User: The target is a RidA family protein from Acinetobacter.

Target sequence: MNSETSLSRIQAFQLINPNTLYNPRAFAYSHIAEVKHFLRVLHISGQGGENQQGQLSCDFSAQTHQAFLNLQLALAHLDASLLDIAVLRIFVVDHSTKKHQFLIQEMQTLWKNHPFPACTLIPVPCLALPAMQIEIEATAYCL

Starting binder sequence: MTIEEARRLYLGNLREILEVANEDDKPLIRKVIRRLREAATPEAFDHVAVVYEGVHAAFSEWYLQ

Backbone model:
């Protein structure tokens, strides 16, 4: 996915980090996603860490890995990828600095050298099922 | 690696998964195979390659472990 600079890439949105705000790259997000022209919006329901059989690991890291895999599969069914996501919302049960650092590392691995989506991390008391520890909601814009 | 070398590798990897995948997952795998074969420009190939990466990562963990 390495193309020439912004002139060679056609996308439905642009990720923007104004110099008047701190640089958010170390925290794996962008300040602004500006959407100007698109043909499709994909509202992707929050993805939990359920595997194909609907089972949830007791481990936050394993649920997080699986949640991102599930998100990628959902996108692929509509001919999209993680790079089409403009906005993420990440809901975390029992949030901690350790969980935050793991999420940052996971997102850095997944987005590589590409700009990160706009993102809010939201600590919550619980999710729809008692064993769920994370849920990842995404909105994608596609040309 | 050239685009044609990458295309051959990605197609081979997906066909390996297709052979063992559940019937419910085969339509997605076949769609990505078709899109890889049909991507005629570097830009089209780059787009489908990112889709491929996600599908391959997910299904490798499910079917090739």

Every structure discussed here, and every gain, loss or lack of change in binding, is computed rather than measured.

With the starting binder as the template, is predicted binding worse or better with V50K?

Advisor: Far worse. In the template, V50 on binder helix 3 rests against target S81 and L83, while the mutant has no reliable bound pose. A long, charged lysine probably fits poorly beside the nonpolar L83.

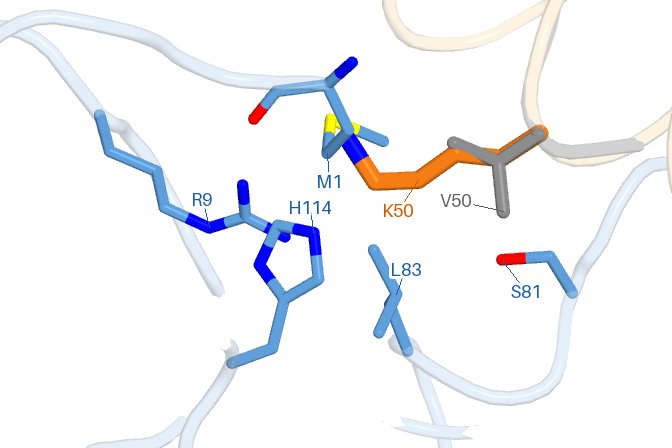
V50K laid onto the template's pose near target R9, S81 and L83, with the old side chain gray, the new one orange and target residues blue. Dashes in these pictures mark polar contacts in a single prediction; some don't hold up in repeat predictions, and the text doesn't count them.

User: Estimate whether R35D improves, impairs or maintains binding.

Advisor: It likely impairs binding severely. R35 on binder helix 2 forms a salt bridge with target D79, and with aspartate there the binder cannot be placed with confidence. The substitution puts like charges together, so repulsion is a plausible cause.

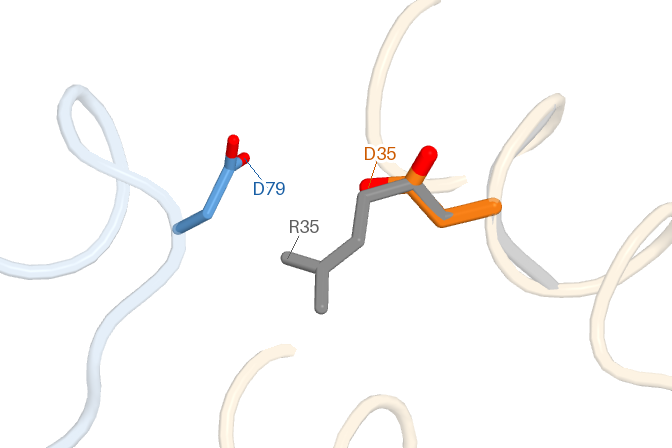
R35D laid onto the template's pose, beside target D79.

User: Relative to the template, is the F59L mutant a tighter or a looser binder?

Advisor: Tighter, by prediction. Both side chains, on helix 3, lie against target L73. The difference appears at binder W62, which leaves L73, gains contact with target N51 and Q53, and hydrogen-bonds to Q52. The smaller leucine may let the tryptophan settle against that loop. F59L joins the template.

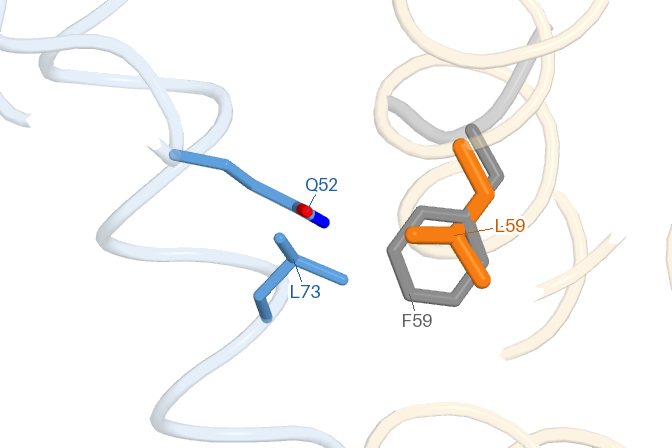
F59L with target Q52 and L73.

User: How does D25L look for binding?

Advisor: Very poor; predicted binding deteriorates sharply. D25 on binder helix 2 hydrogen-bonds to target Q52, and the mutant yields no dependable complex. Leucine's side chain cannot make that bond, which suggests that this spot needs a polar partner for the glutamine.

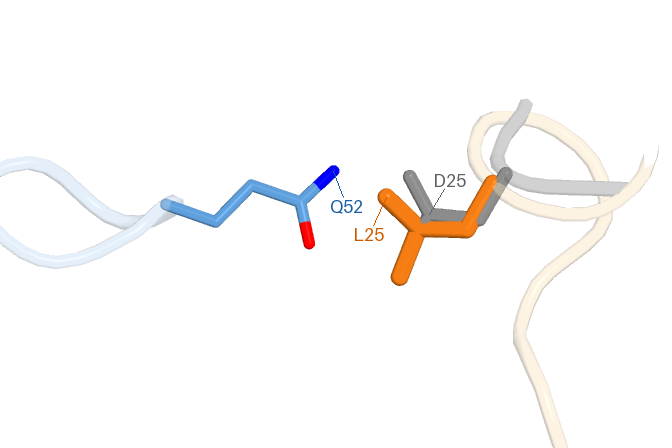
D25L with target Q52.

User: Is binding to the target worse or better with R35Y?

Advisor: Much worse, according to the prediction. Tyrosine cannot reproduce the arginine's salt bridge to target D79, and no convincing bound arrangement emerges. Its hydroxyl can donate a hydrogen bond, but the rigid ring may hold it out of position.

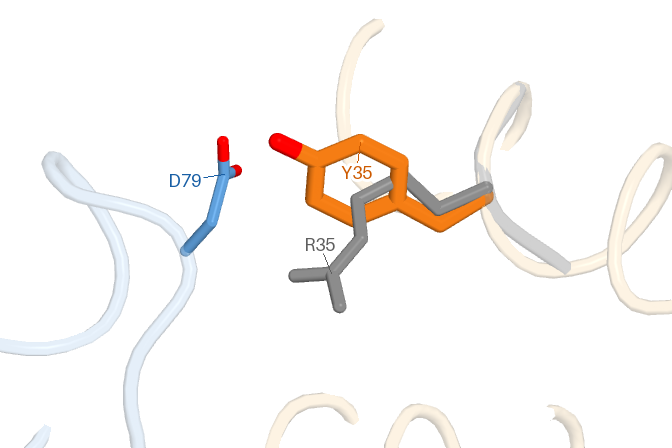
R35Y overlaid on the template's pose, with target D79.

User: Would you expect H47R to improve, impair or maintain binding?

Advisor: It is expected to impair binding greatly. H47 on binder helix 3 only grazes target D79 and D84, and the mutant's placement is uncertain. Arginine might seem a good match for those acidic residues, so the contacts do not explain this result.

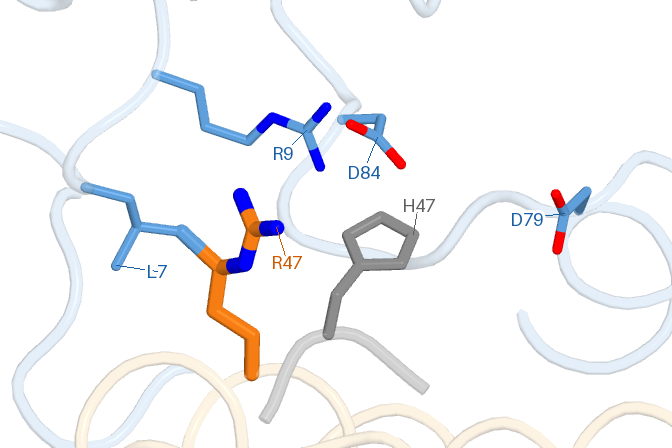
H47R with target L7, R9, D79 and D84.

User: Does the G54L mutant bind more tightly or more loosely than the template?

Advisor: Far more loosely, as modelled. G54 on binder helix 3 just brushes target Q72, and with leucine there is no trustworthy pose. Glycine's lack of a side chain may be what lets the helix approach the target, leaving little room for leucine.

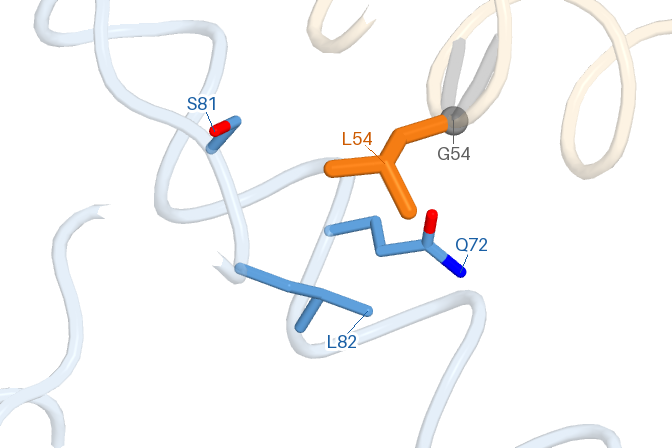
G54L laid onto the template's pose, near target Q72, S81 and L82.

User: How does W62L look for binding?

Advisor: Poor; computed binding weakens. W62 on binder helix 3 lies across target N51, Q52 and Q53 and hydrogen-bonds to Q52. Leucine hardly reaches Q52 and Q53, and binder L59 also loses contact with target L73. Binder K31, R35 and H47 pick up interactions with target H77, D79 and D84 respectively, but these apparently cannot make up for the broad ring and its hydrogen bond. The template keeps W62.

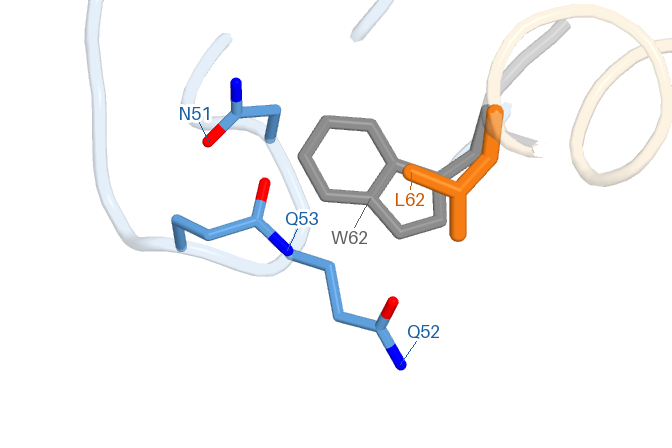
W62L with target N51, Q52 and Q53.

User: Is binding worse or better with L59Y?

Advisor: Predicted binding is far worse. Binder L59 sits against target L73, whereas the tyrosine mutant has no well-defined binding mode. Since leucine also outranks phenylalanine here, the site seems to prefer a compact aliphatic group, and tyrosine adds a polar hydroxyl to the aromatic bulk.

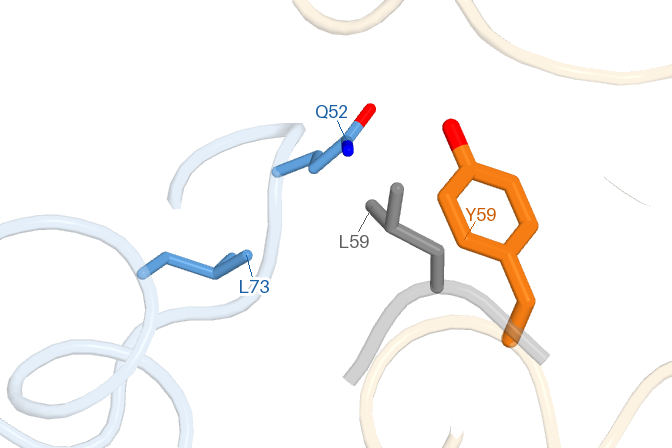
L59Y overlaid on the template's pose, with target Q52 and L73.

User: Estimate whether L28V+V51T improves, impairs or maintains binding.

Advisor: It likely impairs binding by a wide margin. On binder helix 2, V28 keeps the leucine's contacts with target A76 and H77. On helix 3, T51 still touches A76 but loses A80. Binder K31 and R35 both lose their salt bridges to target D79, although binder H47 gains a hydrogen bond to target D84. A smaller, more polar patch may unsettle the neighboring charge pairs, but neither substitution can be blamed alone.

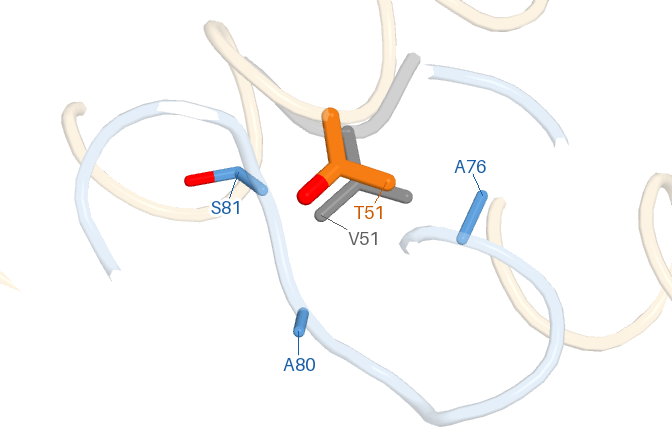
V51T with target A76, A80 and S81.

User: Relative to the template, is K31R+V51F a tighter or a looser binder?

Advisor: Looser, in the prediction. K31 on binder helix 2 hydrogen-bonds to the backbone of target H77 and forms a salt bridge with D79; R31 instead bonds to the backbone of A76. F51 keeps the valine's contacts with target A76 and A80 and adds D79 and S81, while binder H47 now meets target I10, Q11 and L83. However, binder D25 loses its hydrogen bond to target Q52, and binder L28 and V50 part from target H77 and S81 respectively. The larger pair may shift the binder at the expense of useful polar interactions, though their separate effects are unknown.

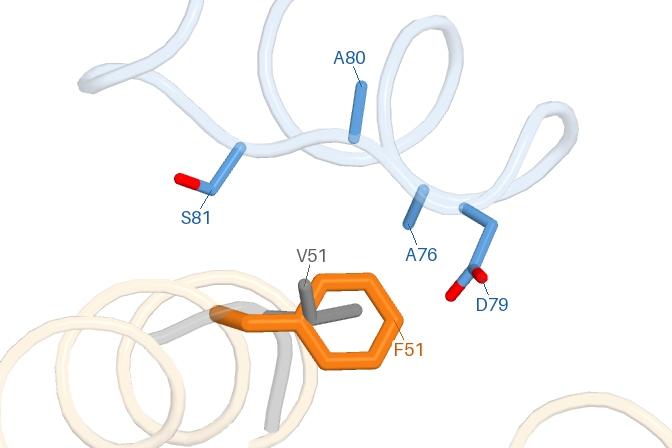
V51F with target A76, D79, A80 and S81.

User: How does R35V look for binding?

Advisor: Very poor; modelled binding falls steeply. The arginine pairs with target D79, and the valine mutant cannot be positioned reliably. Valine offers the carboxylate neither a charge nor a hydrogen bond, and its branched shape is less suited to a helix; either could contribute.

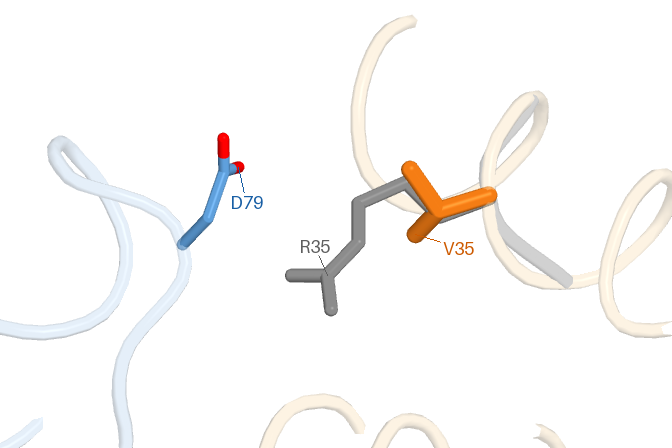
R35V laid onto the template's pose, next to target D79.

User: Is binding to the target worse or better with V50M?

Advisor: Neither; predicted binding is about the same. Methionine keeps the valine's contact with target L83 and drops the one with S81. Tolerance of this long, uncharged side chain suggests that lysine's problem is charge more than length. The template stays as it is.

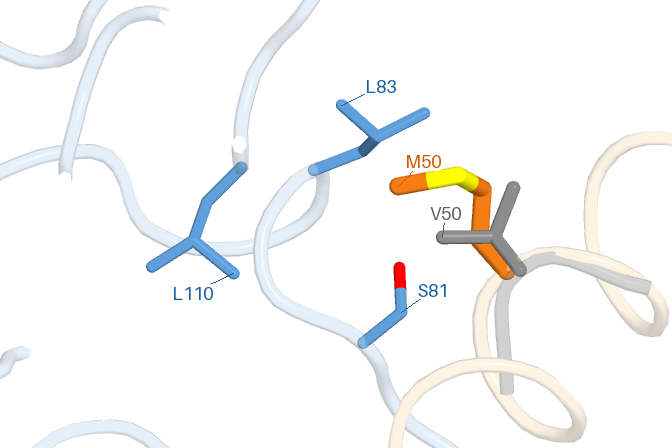
V50M with target S81, L83 and L110.

User: Is R35N likely to improve, impair or maintain binding?

Advisor: It is predicted to improve binding. The arginine's salt bridge and packing with target D79 give way to a hydrogen bond from asparagine, so a positive charge is not required here. A short, neutral donor may meet D79 with less loss of flexibility than arginine, in a way that aspartate, valine and the bulky tyrosine cannot. R35N joins F59L in the template.

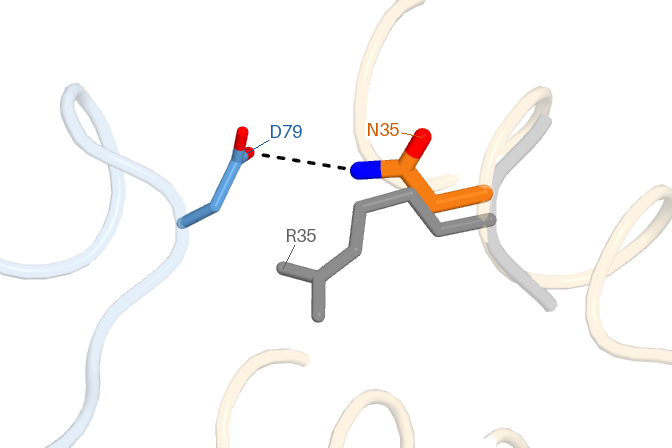
R35N with target D79.

User: Compared with the template, is the P27K+V50A mutant tighter or looser?

Advisor: Tighter, as computed. Position 27 on binder helix 2 makes no consistent target contact as either proline or lysine. Where V50 presses on target S81 and L83, A50 only skims them and R9, and binder D46 gains a salt bridge with target R9. Alanine may make room for that pairing, and replacing proline may steady the helix, but the credit cannot be divided. Both substitutions enter the template.

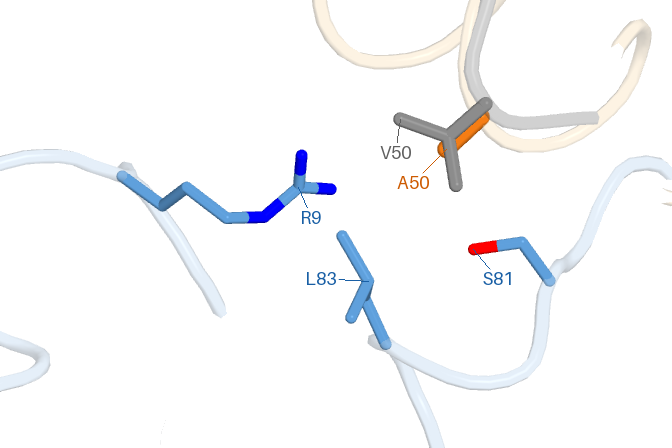
V50A with target R9, S81 and L83.

User: How does E53W look for binding?

Advisor: Very poor; expected binding drops a long way. E53 on binder helix 3 forms a salt bridge with K112 in a target loop, and the mutant gives no credible bound structure. Losing the negative charge, adding a large ring, or both could be responsible.

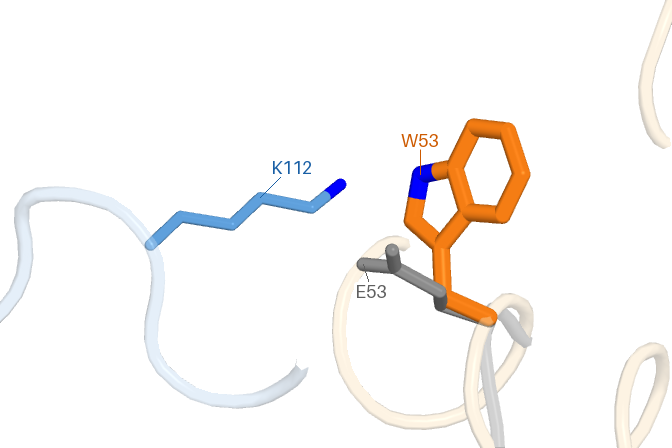
E53W overlaid on the template's pose, with target K112.

User: Which design ranks best overall?

Advisor: The one carrying P27K+R35N+V50A+F59L, which has a confidently modelled interface and is predicted to bind far better than the starting binder.

Its sequence is: MTIEEARRLYLGNLREILEVANEDDKKLIRKVIRNLREAATPEAFDHVAAVYEGVHAALSEWYLQ

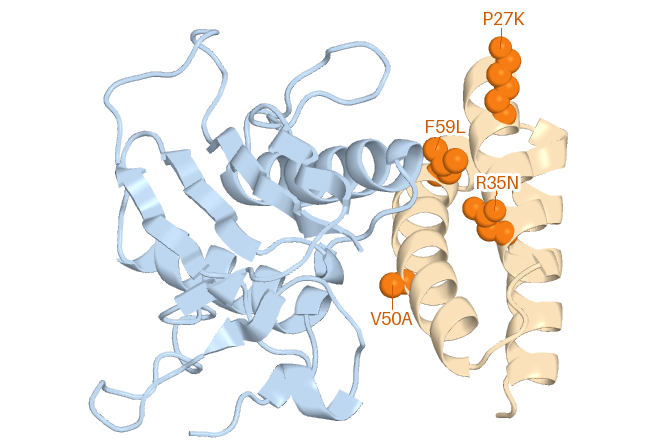
The whole final complex, with the target pale blue, the binder pale orange and the side chains that differ from the start as orange spheres.

User: What does this target want from a binder?

Advisor: The predictions favor a nonpolar center of modestly sized side chains. Binder L28 and V51 cover the area around target A76, H77 and A80, A58 meets target L69 and L73, and L59 also rests on L73. Leucine is preferred to phenylalanine or tyrosine at 59, and glycine to leucine at 54. Position 50 accepts uncharged side chains, with alanine favored when accompanied by P27K.

Around that center, they favor matched polar partners. Target D79 takes a salt bridge from binder K31 and a hydrogen bond from the short amide of N35. Target Q52 hydrogen-bonds to binder D25 and W62, whose broad ring covers the surrounding loop. Acidic binder D46 and E53 pair with target R9 and K112 respectively. Binder E43 also touches target I10, and binder E61 hydrogen-bonds to target H65, though no mutant tests either.

The predictions argue against lysine at 50, arginine at 47, and aspartate, tyrosine or valine at 35. They also disfavor trading D25 or E53 for a hydrophobic residue, shrinking W62 to leucine, and the pairs L28V+V51T and K31R+V51F, both of which cost position 31 its salt bridge to target D79.